A nanobody against a family 2 glycosyltransferase

A valine on one strand of the target lay at the heart of this site, offering a nonpolar side chain for packing and a backbone available for hydrogen bonding. The target was a glycosyltransferase family 2 protein from Microcoleaceae, possibly a single domain of it. Every structure and every effect on binding here was computed, not measured.

Target sequence: MPTISVIIPAYNAQKTIQETINSVLNQTFSDFELIVINDGSQDSTLEIVSSISDRRMRVYSYPNAGPQKSRNRGIAQATGEYVSFLDADDLWRADKLEAQLQALQGNSQAAVAYSWTDYINESGQYFGYPCCPGAGG

Starting nanobody: QVQLQESGGGLVQAGGSLRLSCAASAALSRFIAMGWYRQAPGKERAAAAAAFSDGGTEAADSVKGRFTISRDNAKNTVYLQMNSLKPEDTAVYYCAALSFGPLAKLYWGQGTQVTVSS

Predicted starting complex, target first:
Amino acid sequence: MPTISVIIPAYNAQKTIQETINSVLNQTFSDFELIVINDGSQDSTLEIVSSISDRRMRVYSYPNAGPQKSRNRGIAQATGEYVSFLDADDLWRADKLEAQLQALQGNSQAAVAYSWTDYINESGQYFGYPCCPGAGG
Amino acid sequence: QVQLQESGGGLVQAGGSLRLSCAASAALSRFIAMGWYRQAPGKERAAAAAAFSDGGTEAADSVKGRFTISRDNAKNTVYLQMNSLKPEDTAVYYCAALSFGPLAKLYWGQGTQVTVSS
């Protein structure tokens, strides 16, 4: 059972998906499974994803149903202690997973006090997508 | 820490029905997903069915039309109604719940045995 399940929902991402997947496979933290959900891509996305050989990687293909359904389909396949999401056109720094785990460990008691908002803001800022302001406490 | 407690497993004849329950120690609104995985003898743990906070559901092809997942928010409980059971459905069934967050925690129950005799 892996520590982290990484979920990449992918739709028509032929230009970016190879780099996105490589950014996960090259993580300094290696005890993960990578779940790629192909959402009925019409371009070369599925061919590219299927050509990548790594024992931690699993590919599932479905008729197109949108990003929310694709995330749910990825969650349904996850077996890790934790789940993390990565958009098919985004990149992680090599230490992303290690930093996420360290943040949870370093904030185990304080995580209740800081709430989801701290993690959402970090994730939103990191991917350039704004998220809810912090609850304050 | 969230705790999940399964119940309702047992021995049943092929064609029969069972209803599994999973009681959570926290409100179901804290989870983006809750569902059931199963592990047959000599096999890896695999997804069976899941329900999501957006109202959606997912089910493995092998159980579609036979298994129905539902929830009771007042009791913090998720149910798996299993109909038309086959010997191939024999497995340990695990409840799982996924919290919100950028690194979301997946909580597991202890598992309940379901045995389907021919």
């Amino acid at each position: 059972m892996p520590t982290i399940s990484v979920i990449i929902p992918a739709y028509n991402a032929q230009k970016t998906i190879q780099e996105t997947i490589n950014s996960v496979l090259n993580q300094t933290f290696s005890d993960f499974e990578l779940i790629v959900i192909n959402d009925g891509s019409q371009d070369s996305t599925l061919e590219i994803v299927s050509s990548i050989s790594d024992r931690r990687m699993r590919v599932y293909s479905y008729p197109n149903a949108g990003p929310q359904k694709s995330r749910n389909r990825g969650i349904a396949q996850a077996t890790g202690e934790y789940v993390s999401f990565l958009d098919a056109d985004d990149l992680w720094r090599a230490d992303k997973l290690e930093a996420q785990l360290q943040a949870l460990q370093g904030n185990s008691q304080a995580a209740v006090a800081y709430s989801w908002t701290d993690y959402i803001n970090e994730s939103g800022q990191y991917f350039g997508y704004p998220c809810c302001p912090g609850a304050g406490g | 820490q969230v705790q999940l407690q399964e119940s309702g497993g047992g021995l049943v004849q092929a064609g029969g029905s069972l209803r599994l329950s999973c009681a959570a120690s926290a409100a179901l609104s804290r989870f983006i997903a809750m569902g059931w995985y199963r592990q047959a003898p000599g096999k890896e743990r695999a997804a069976a069915a899941a329900a999501f906070s957006d109202g959606g559901t997912e089910a493995a092809d092998s159980v579609k039309g036979r298994f129905t997942i539902s929830r009771d928010n007042a009791k913090n409980t998720v149910y798996l109604q299993m109909n038309s059971l086959k010997p191939e459905d024999t497995a340990v069934y695990y409840c799982a719940a996924l919290s919100f967050g950028p690194l979301a925690k997946l909580y597991w129950g202890q598992g309940t045995q379901v045995t389907v005799s021919s």

Numbering is sequential along each chain, with no antibody scheme applied. Initially, the binder's CDR3 ran along target Glu81 to Ser84, including that valine, Val83, while CDR2 and framework Tyr37 met the target helix bearing Lys69, Asn72 and Ile75. Each trial altered the template, meaning the best design so far, beginning with this one.

When Ala104Gly was introduced in CDR3, predicted binding held steady, and the template stayed. Glycine kept the backbone hydrogen bond to target Val83, suggesting that alanine's methyl group had added little.

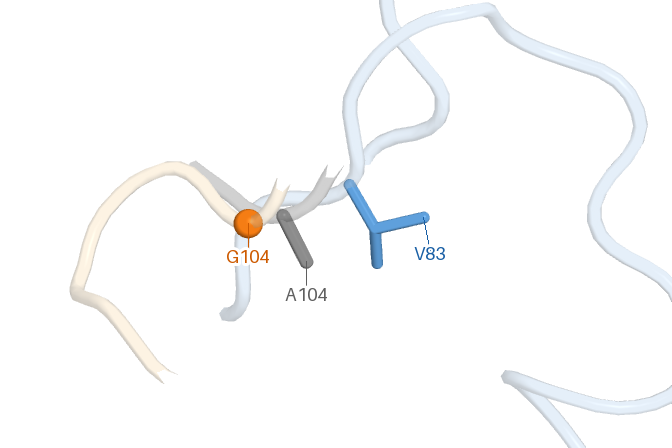
Ala104Gly beside target Val83, with the old side chain gray, the new one orange and target residues blue. Each close-up shows one of several predicted models, with close polar atoms joined by dashes; the discussion ignores those that don't recur across predictions.

The variant with Ala104His and Leu106Ile, both in CDR3, was a stronger predicted binder and became the template. Histidine retained the backbone bond and added packing against target Val83 and Phe85. Isoleucine kept the backbone bond to target Glu81 and extended leucine's packing from Gly80 to Ala78, Glu81 and Val83. Fuller cover of this nonpolar patch probably helped, though the trial could not divide the credit.

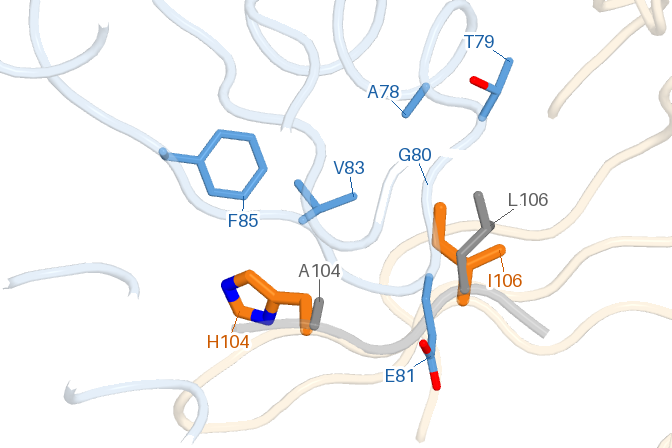
Ala104His and Leu106Ile with target Ala78, Gly80, Glu81, Val83 and Phe85.

Upon Gly56Asn in CDR2, the complex was predicted to form less readily, and the change was dropped. Glycine had made no lasting contact and asparagine only grazed target Asn72, so the contacts did not explain the loss.

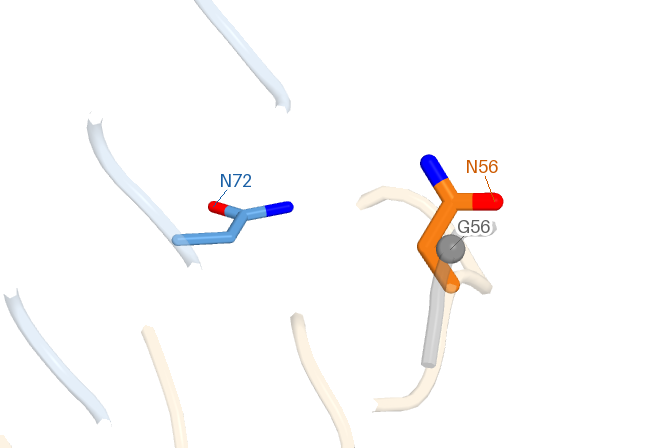
Gly56Asn near target Asn72.

Tested together, Leu98Lys and Leu103Asn in CDR3 came out far behind the template in the prediction, with no reliable placement on the target. Binder Leu98 had rested on target Ile75 and Val83, and Leu103 against Tyr82, Ser84, Gln100 and Leu104. Charged or polar groups would be costly to bury on such surfaces, though either change could have been responsible.

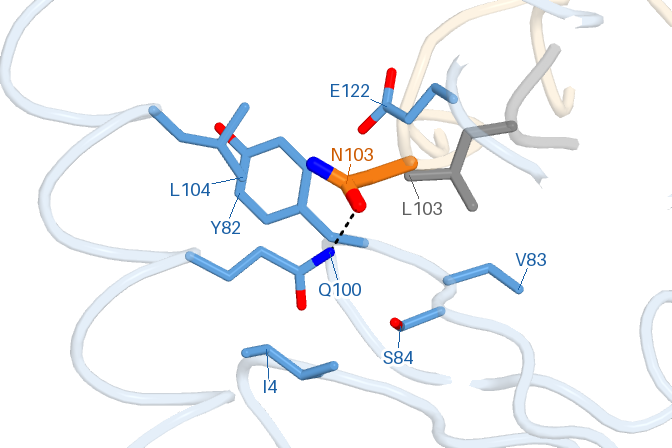
Leu103Asn with target Ile4, Tyr82, Ser84, Gln100 and Leu104.

It seemed that Glu58Asp in CDR2 left predicted affinity higher, and it was carried forward. Glutamate had formed salt bridges with target Lys69 and Arg73, whereas the shorter aspartate reached only Lys69. The binder shifted: its Tyr37 traded hydrogen bonds to the target backbone for packing on Ile75 and Ala76, and its Arg45 bonded to the backbone of target Ala76. The gain may have come from this reseating.

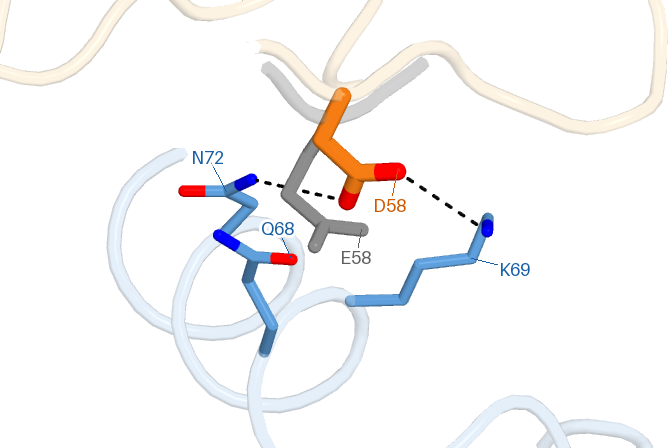
Glu58Asp near target Gln68, Lys69 and Asn72, with the old binder laid onto the new pose.

Carrying Phe52Trp and Gly56Asn in CDR2, the binder was predicted to bind far better, and both changes entered the template. Phenylalanine had been packing only on target Gln68. As the pose shifted, tryptophan also reached Ile75, Phe85 and Tyr126 and hydrogen-bonded to Asn72, a combination suited to its broad ring and NH group. Binder Asn56 merely brushed target Gln68 and had been unfavorable alone, making tryptophan the likelier contributor, although it was never isolated.

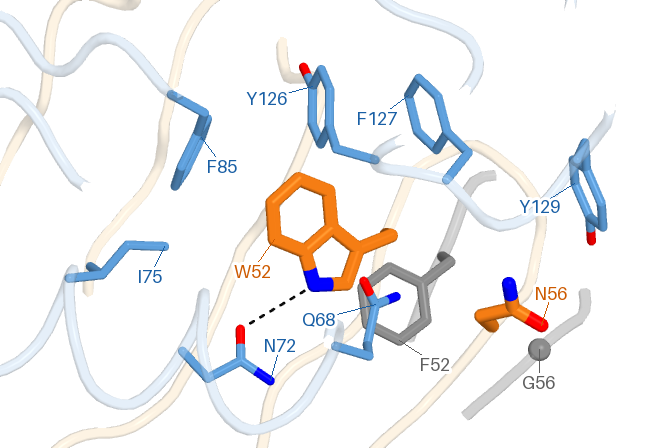
Phe52Trp and Gly56Asn with target Gln68, Asn72, Ile75, Phe85 and Tyr126.

Introducing His104Ser in CDR3 gave much looser predicted binding, so histidine stayed. In this template it packed on target Val83, Phe85 and Tyr119 and hydrogen-bonded to Tyr119. Serine preserved only the backbone bond to Val83, and new contacts elsewhere with target Ser115 and Trp116 did not compensate. This single change pointed to the ring itself as important.

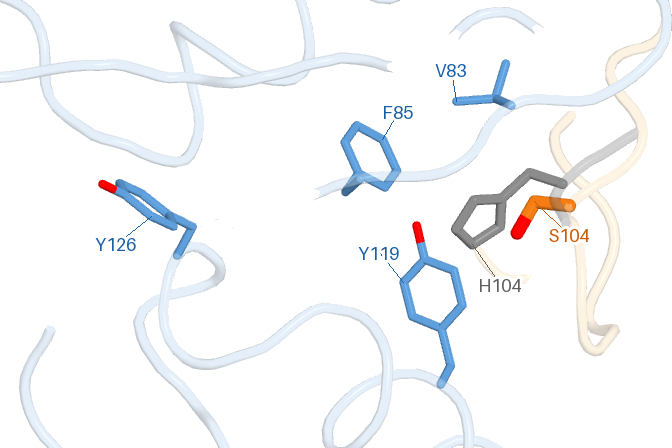
His104Ser with target Val83, Phe85, Tyr119 and Tyr126.

The Ser53Asp variant, altered in CDR2, was about level with the template in predicted binding and was not adopted. Neither side chain held a contact with the target, which probably explained why the added charge was tolerated.

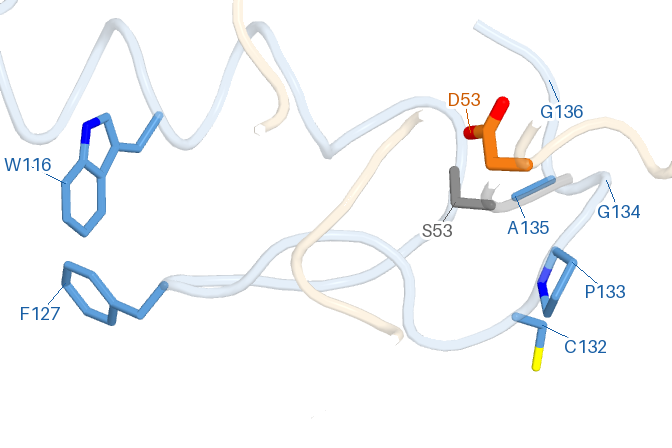
Ser53Asp with target Trp116, Phe127 and Cys132 to Gly136.

With His104Val and Ile106Phe in CDR3, the modelled complex formed far less readily and had no dependable pose. Valine could not supply histidine's ring or its hydrogen bond to target Tyr119, while phenylalanine may have been too bulky where isoleucine had met Val83. Neither was kept.

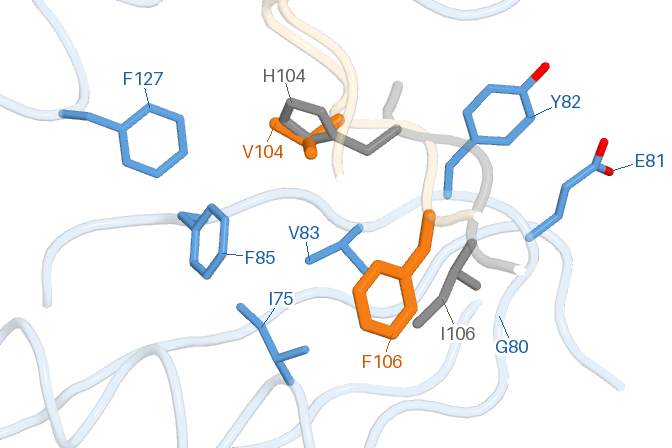
His104Val and Ile106Phe with target Ile75, Glu81, Val83 and Phe85.

When Asp58Trp in CDR2 and His104Phe in CDR3 were tested, the pair fell far behind the template in predicted binding, and its position on the target was uncertain. Tryptophan removed the acid that had paired with target Lys69 and bonded to Asn72. Phenylalanine offered a ring without histidine's polar nitrogens, but whether it would serve alone remained open.

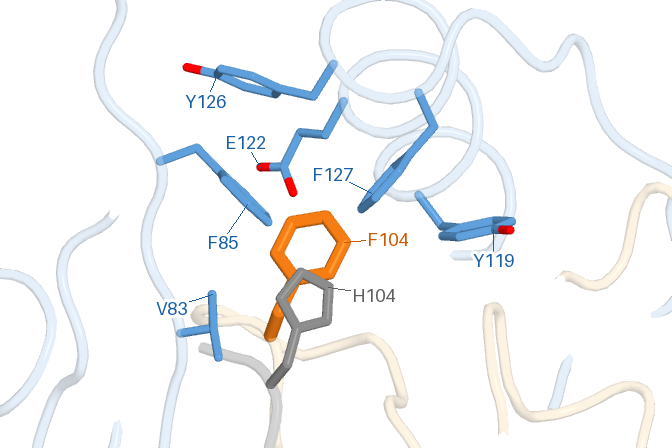
His104Phe with target Val83, Phe85, Tyr119 and Tyr126.

Asp54Asn in CDR2 with His104Ala in CDR3 appeared to leave predicted affinity much lower, and the template stood. Binder residue 54 moved from target Phe127 to Tyr129. Alanine kept only the backbone bond to target Val83, and binder Trp52 lost its hold on Asn72 and Phe85. The resemblance to the serine result suggested that losing histidine was the main cost.

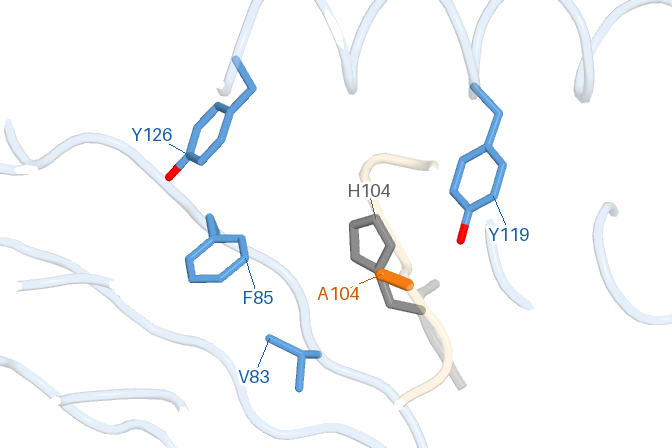
His104Ala with target Val83, Phe85, Tyr119 and Tyr126.

Bearing Leu98Lys and Pro102Arg in CDR3, the binder was expected to bind far worse than the template, and no trustworthy complex emerged. Leucine had covered target Ile75, Val83 and Phe85, and proline had lain against Gln100 and Tyr114. Long, charged side chains plausibly suited neither place, and losing proline may also have loosened the loop.

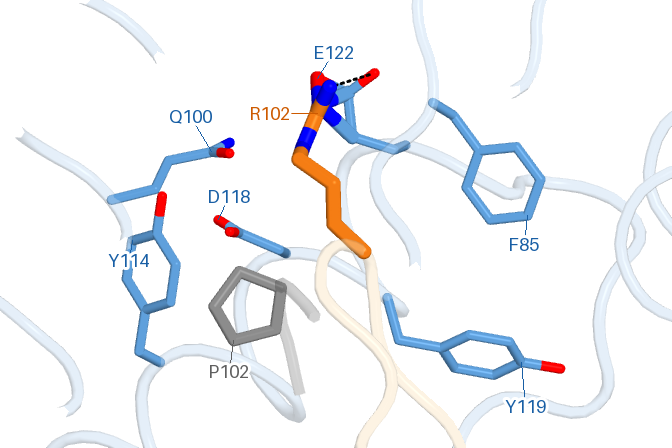
Pro102Arg with target Phe85, Gln100, Tyr114 and Tyr119.

Once Ser53Asn in CDR2 and Ile106Arg in CDR3 were introduced, modelled binding was far looser, and both were discarded. Asparagine gained only a glancing contact with target Tyr119. Arginine kept the backbone bond to target Glu81 and bonded to the backbone of Ala78 and Gly80, but gave up isoleucine's packing on Val83. The pose moved, and binder Arg45 lost its bonds to target Ala76 and Gln77. The new polar contacts apparently did not repay those losses.

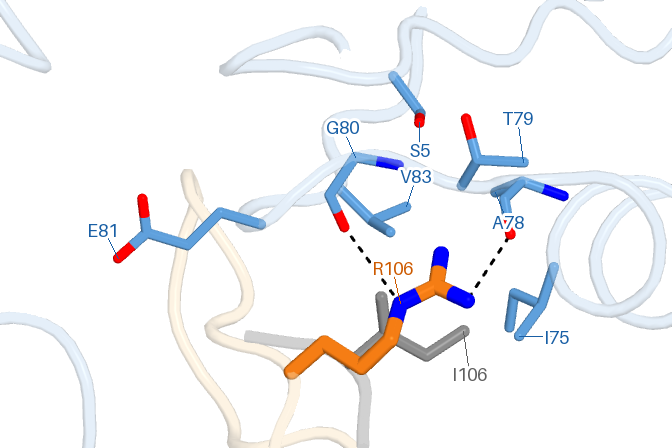
Ile106Arg with target Ala78, Thr79, Gly80, Glu81 and Val83.

The variant combining Trp52Gln and Asp58Leu in CDR2 was a far weaker predicted binder than the template. Glutamine scarcely reached target Gln68, abandoning tryptophan's broad packing. Leucine still lay against target Lys69 but could form neither the salt bridge nor the bond to Asn72. Binder Asp61 paired with Lys69 instead, evidently without making up the difference.

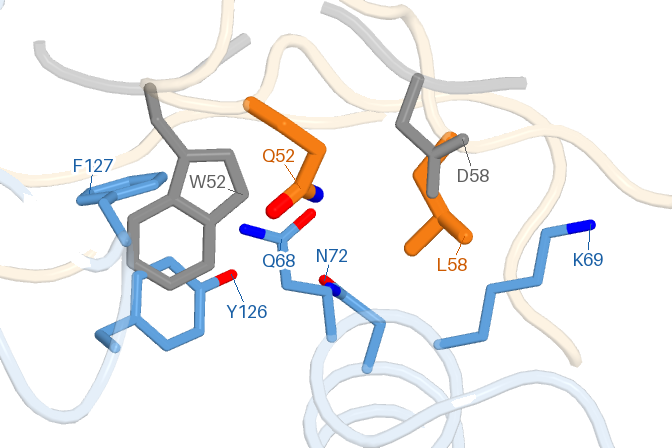
Trp52Gln and Asp58Leu with target Gln68, Lys69, Asn72 and Tyr126, the old binder laid onto the new pose.

Following His104Ala and Lys105Arg in CDR3, the complex was computed to form much less readily, without a credible arrangement, so neither was retained. Lysine had formed a salt bridge with target Glu81 and packed on Tyr82. Arginine conserved that charge, and histidine's removal could have accounted for the drop, so arginine's own effect was unresolved.

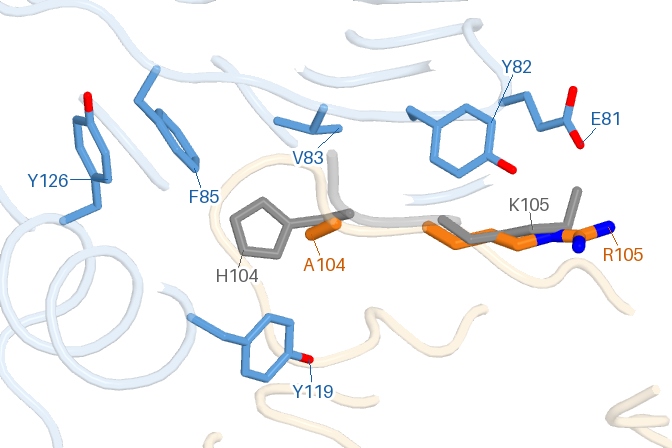
His104Ala and Lys105Arg with target Glu81, Tyr82, Val83, Phe85 and Tyr119.

Put to the test, Leu103Arg with Ile106Asn in CDR3 trailed the template by a wide margin in the prediction, and could not be placed with confidence. Binder Leu103 had nestled among target Ile4, Tyr82, Gln100, Leu101 and Leu104, and Ile106 against Val83. Both changes probably mismatched these largely hydrophobic surroundings.

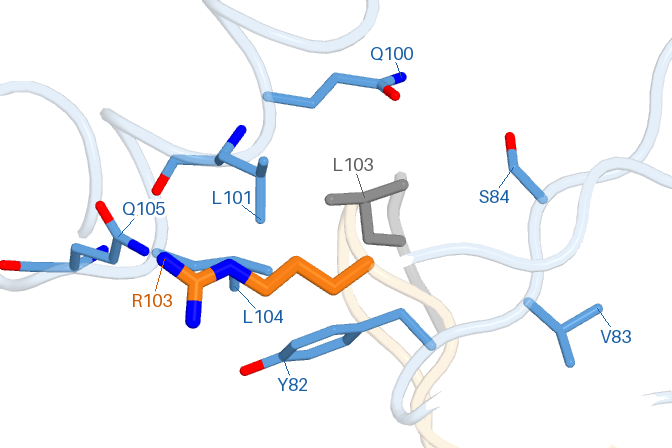
Leu103Arg with target Tyr82, Gln100, Leu101 and Leu104, the variant laid onto the earlier design's pose.

It appeared that Trp52Gln in CDR2 with Leu98Gly in CDR3 left computed affinity far lower, and the template was unchanged. Of tryptophan's partners, glutamine kept only target Tyr126, while glycine lost leucine's contacts altogether. The pose shifted and binder Asp58 lost its bond to target Asn72. Both original residues had covered target Ile75 and Phe85, so uncovering that patch was a likely cause.

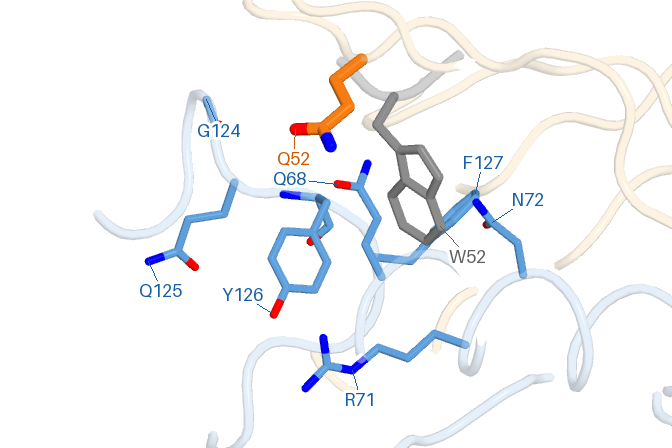
Trp52Gln with target Gln68, Asn72, Tyr126 and Phe127.

The best design overall came from the sixth trial and carried Phe52Trp, Gly56Asn, Glu58Asp, Ala104His and Leu106Ile. It was predicted to bind far better than the starting nanobody, with a confidently modelled interface.

Final nanobody: QVQLQESGGGLVQAGGSLRLSCAASAALSRFIAMGWYRQAPGKERAAAAAAWSDGNTDAADSVKGRFTISRDNAKNTVYLQMNSLKPEDTAVYYCAALSFGPLHKIYWGQGTQVTVSS

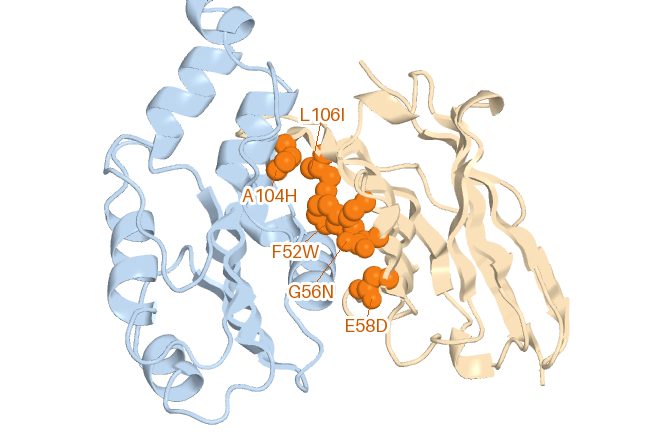
The final complex, with the target pale blue, the binder pale orange and side chains that differ from the start as orange spheres.

The predictions favored a binder that covered target Ile75, Val83 and Phe85 while pairing its CDR3 backbone with Glu81 and Val83. The best-supported choices, each tested alone, were histidine at binder position 104, which packed there and bonded to target Tyr119, and a short acid at 58 facing target Lys69. Paired changes supported tryptophan at 52 and aliphatic side chains at 98, 103 and 106. Binder Pro102 and Lys105, the latter opposite target Glu81, belonged to the modelled interface but were never tested alone. Position 53 tolerated aspartate, and Asn56 had no demonstrated benefit. The predictions argued against small residues at 104, glutamine at 52, losing the acid at 58, and polar or charged replacements at 98, 103 and 106, even where these brought new hydrogen bonds.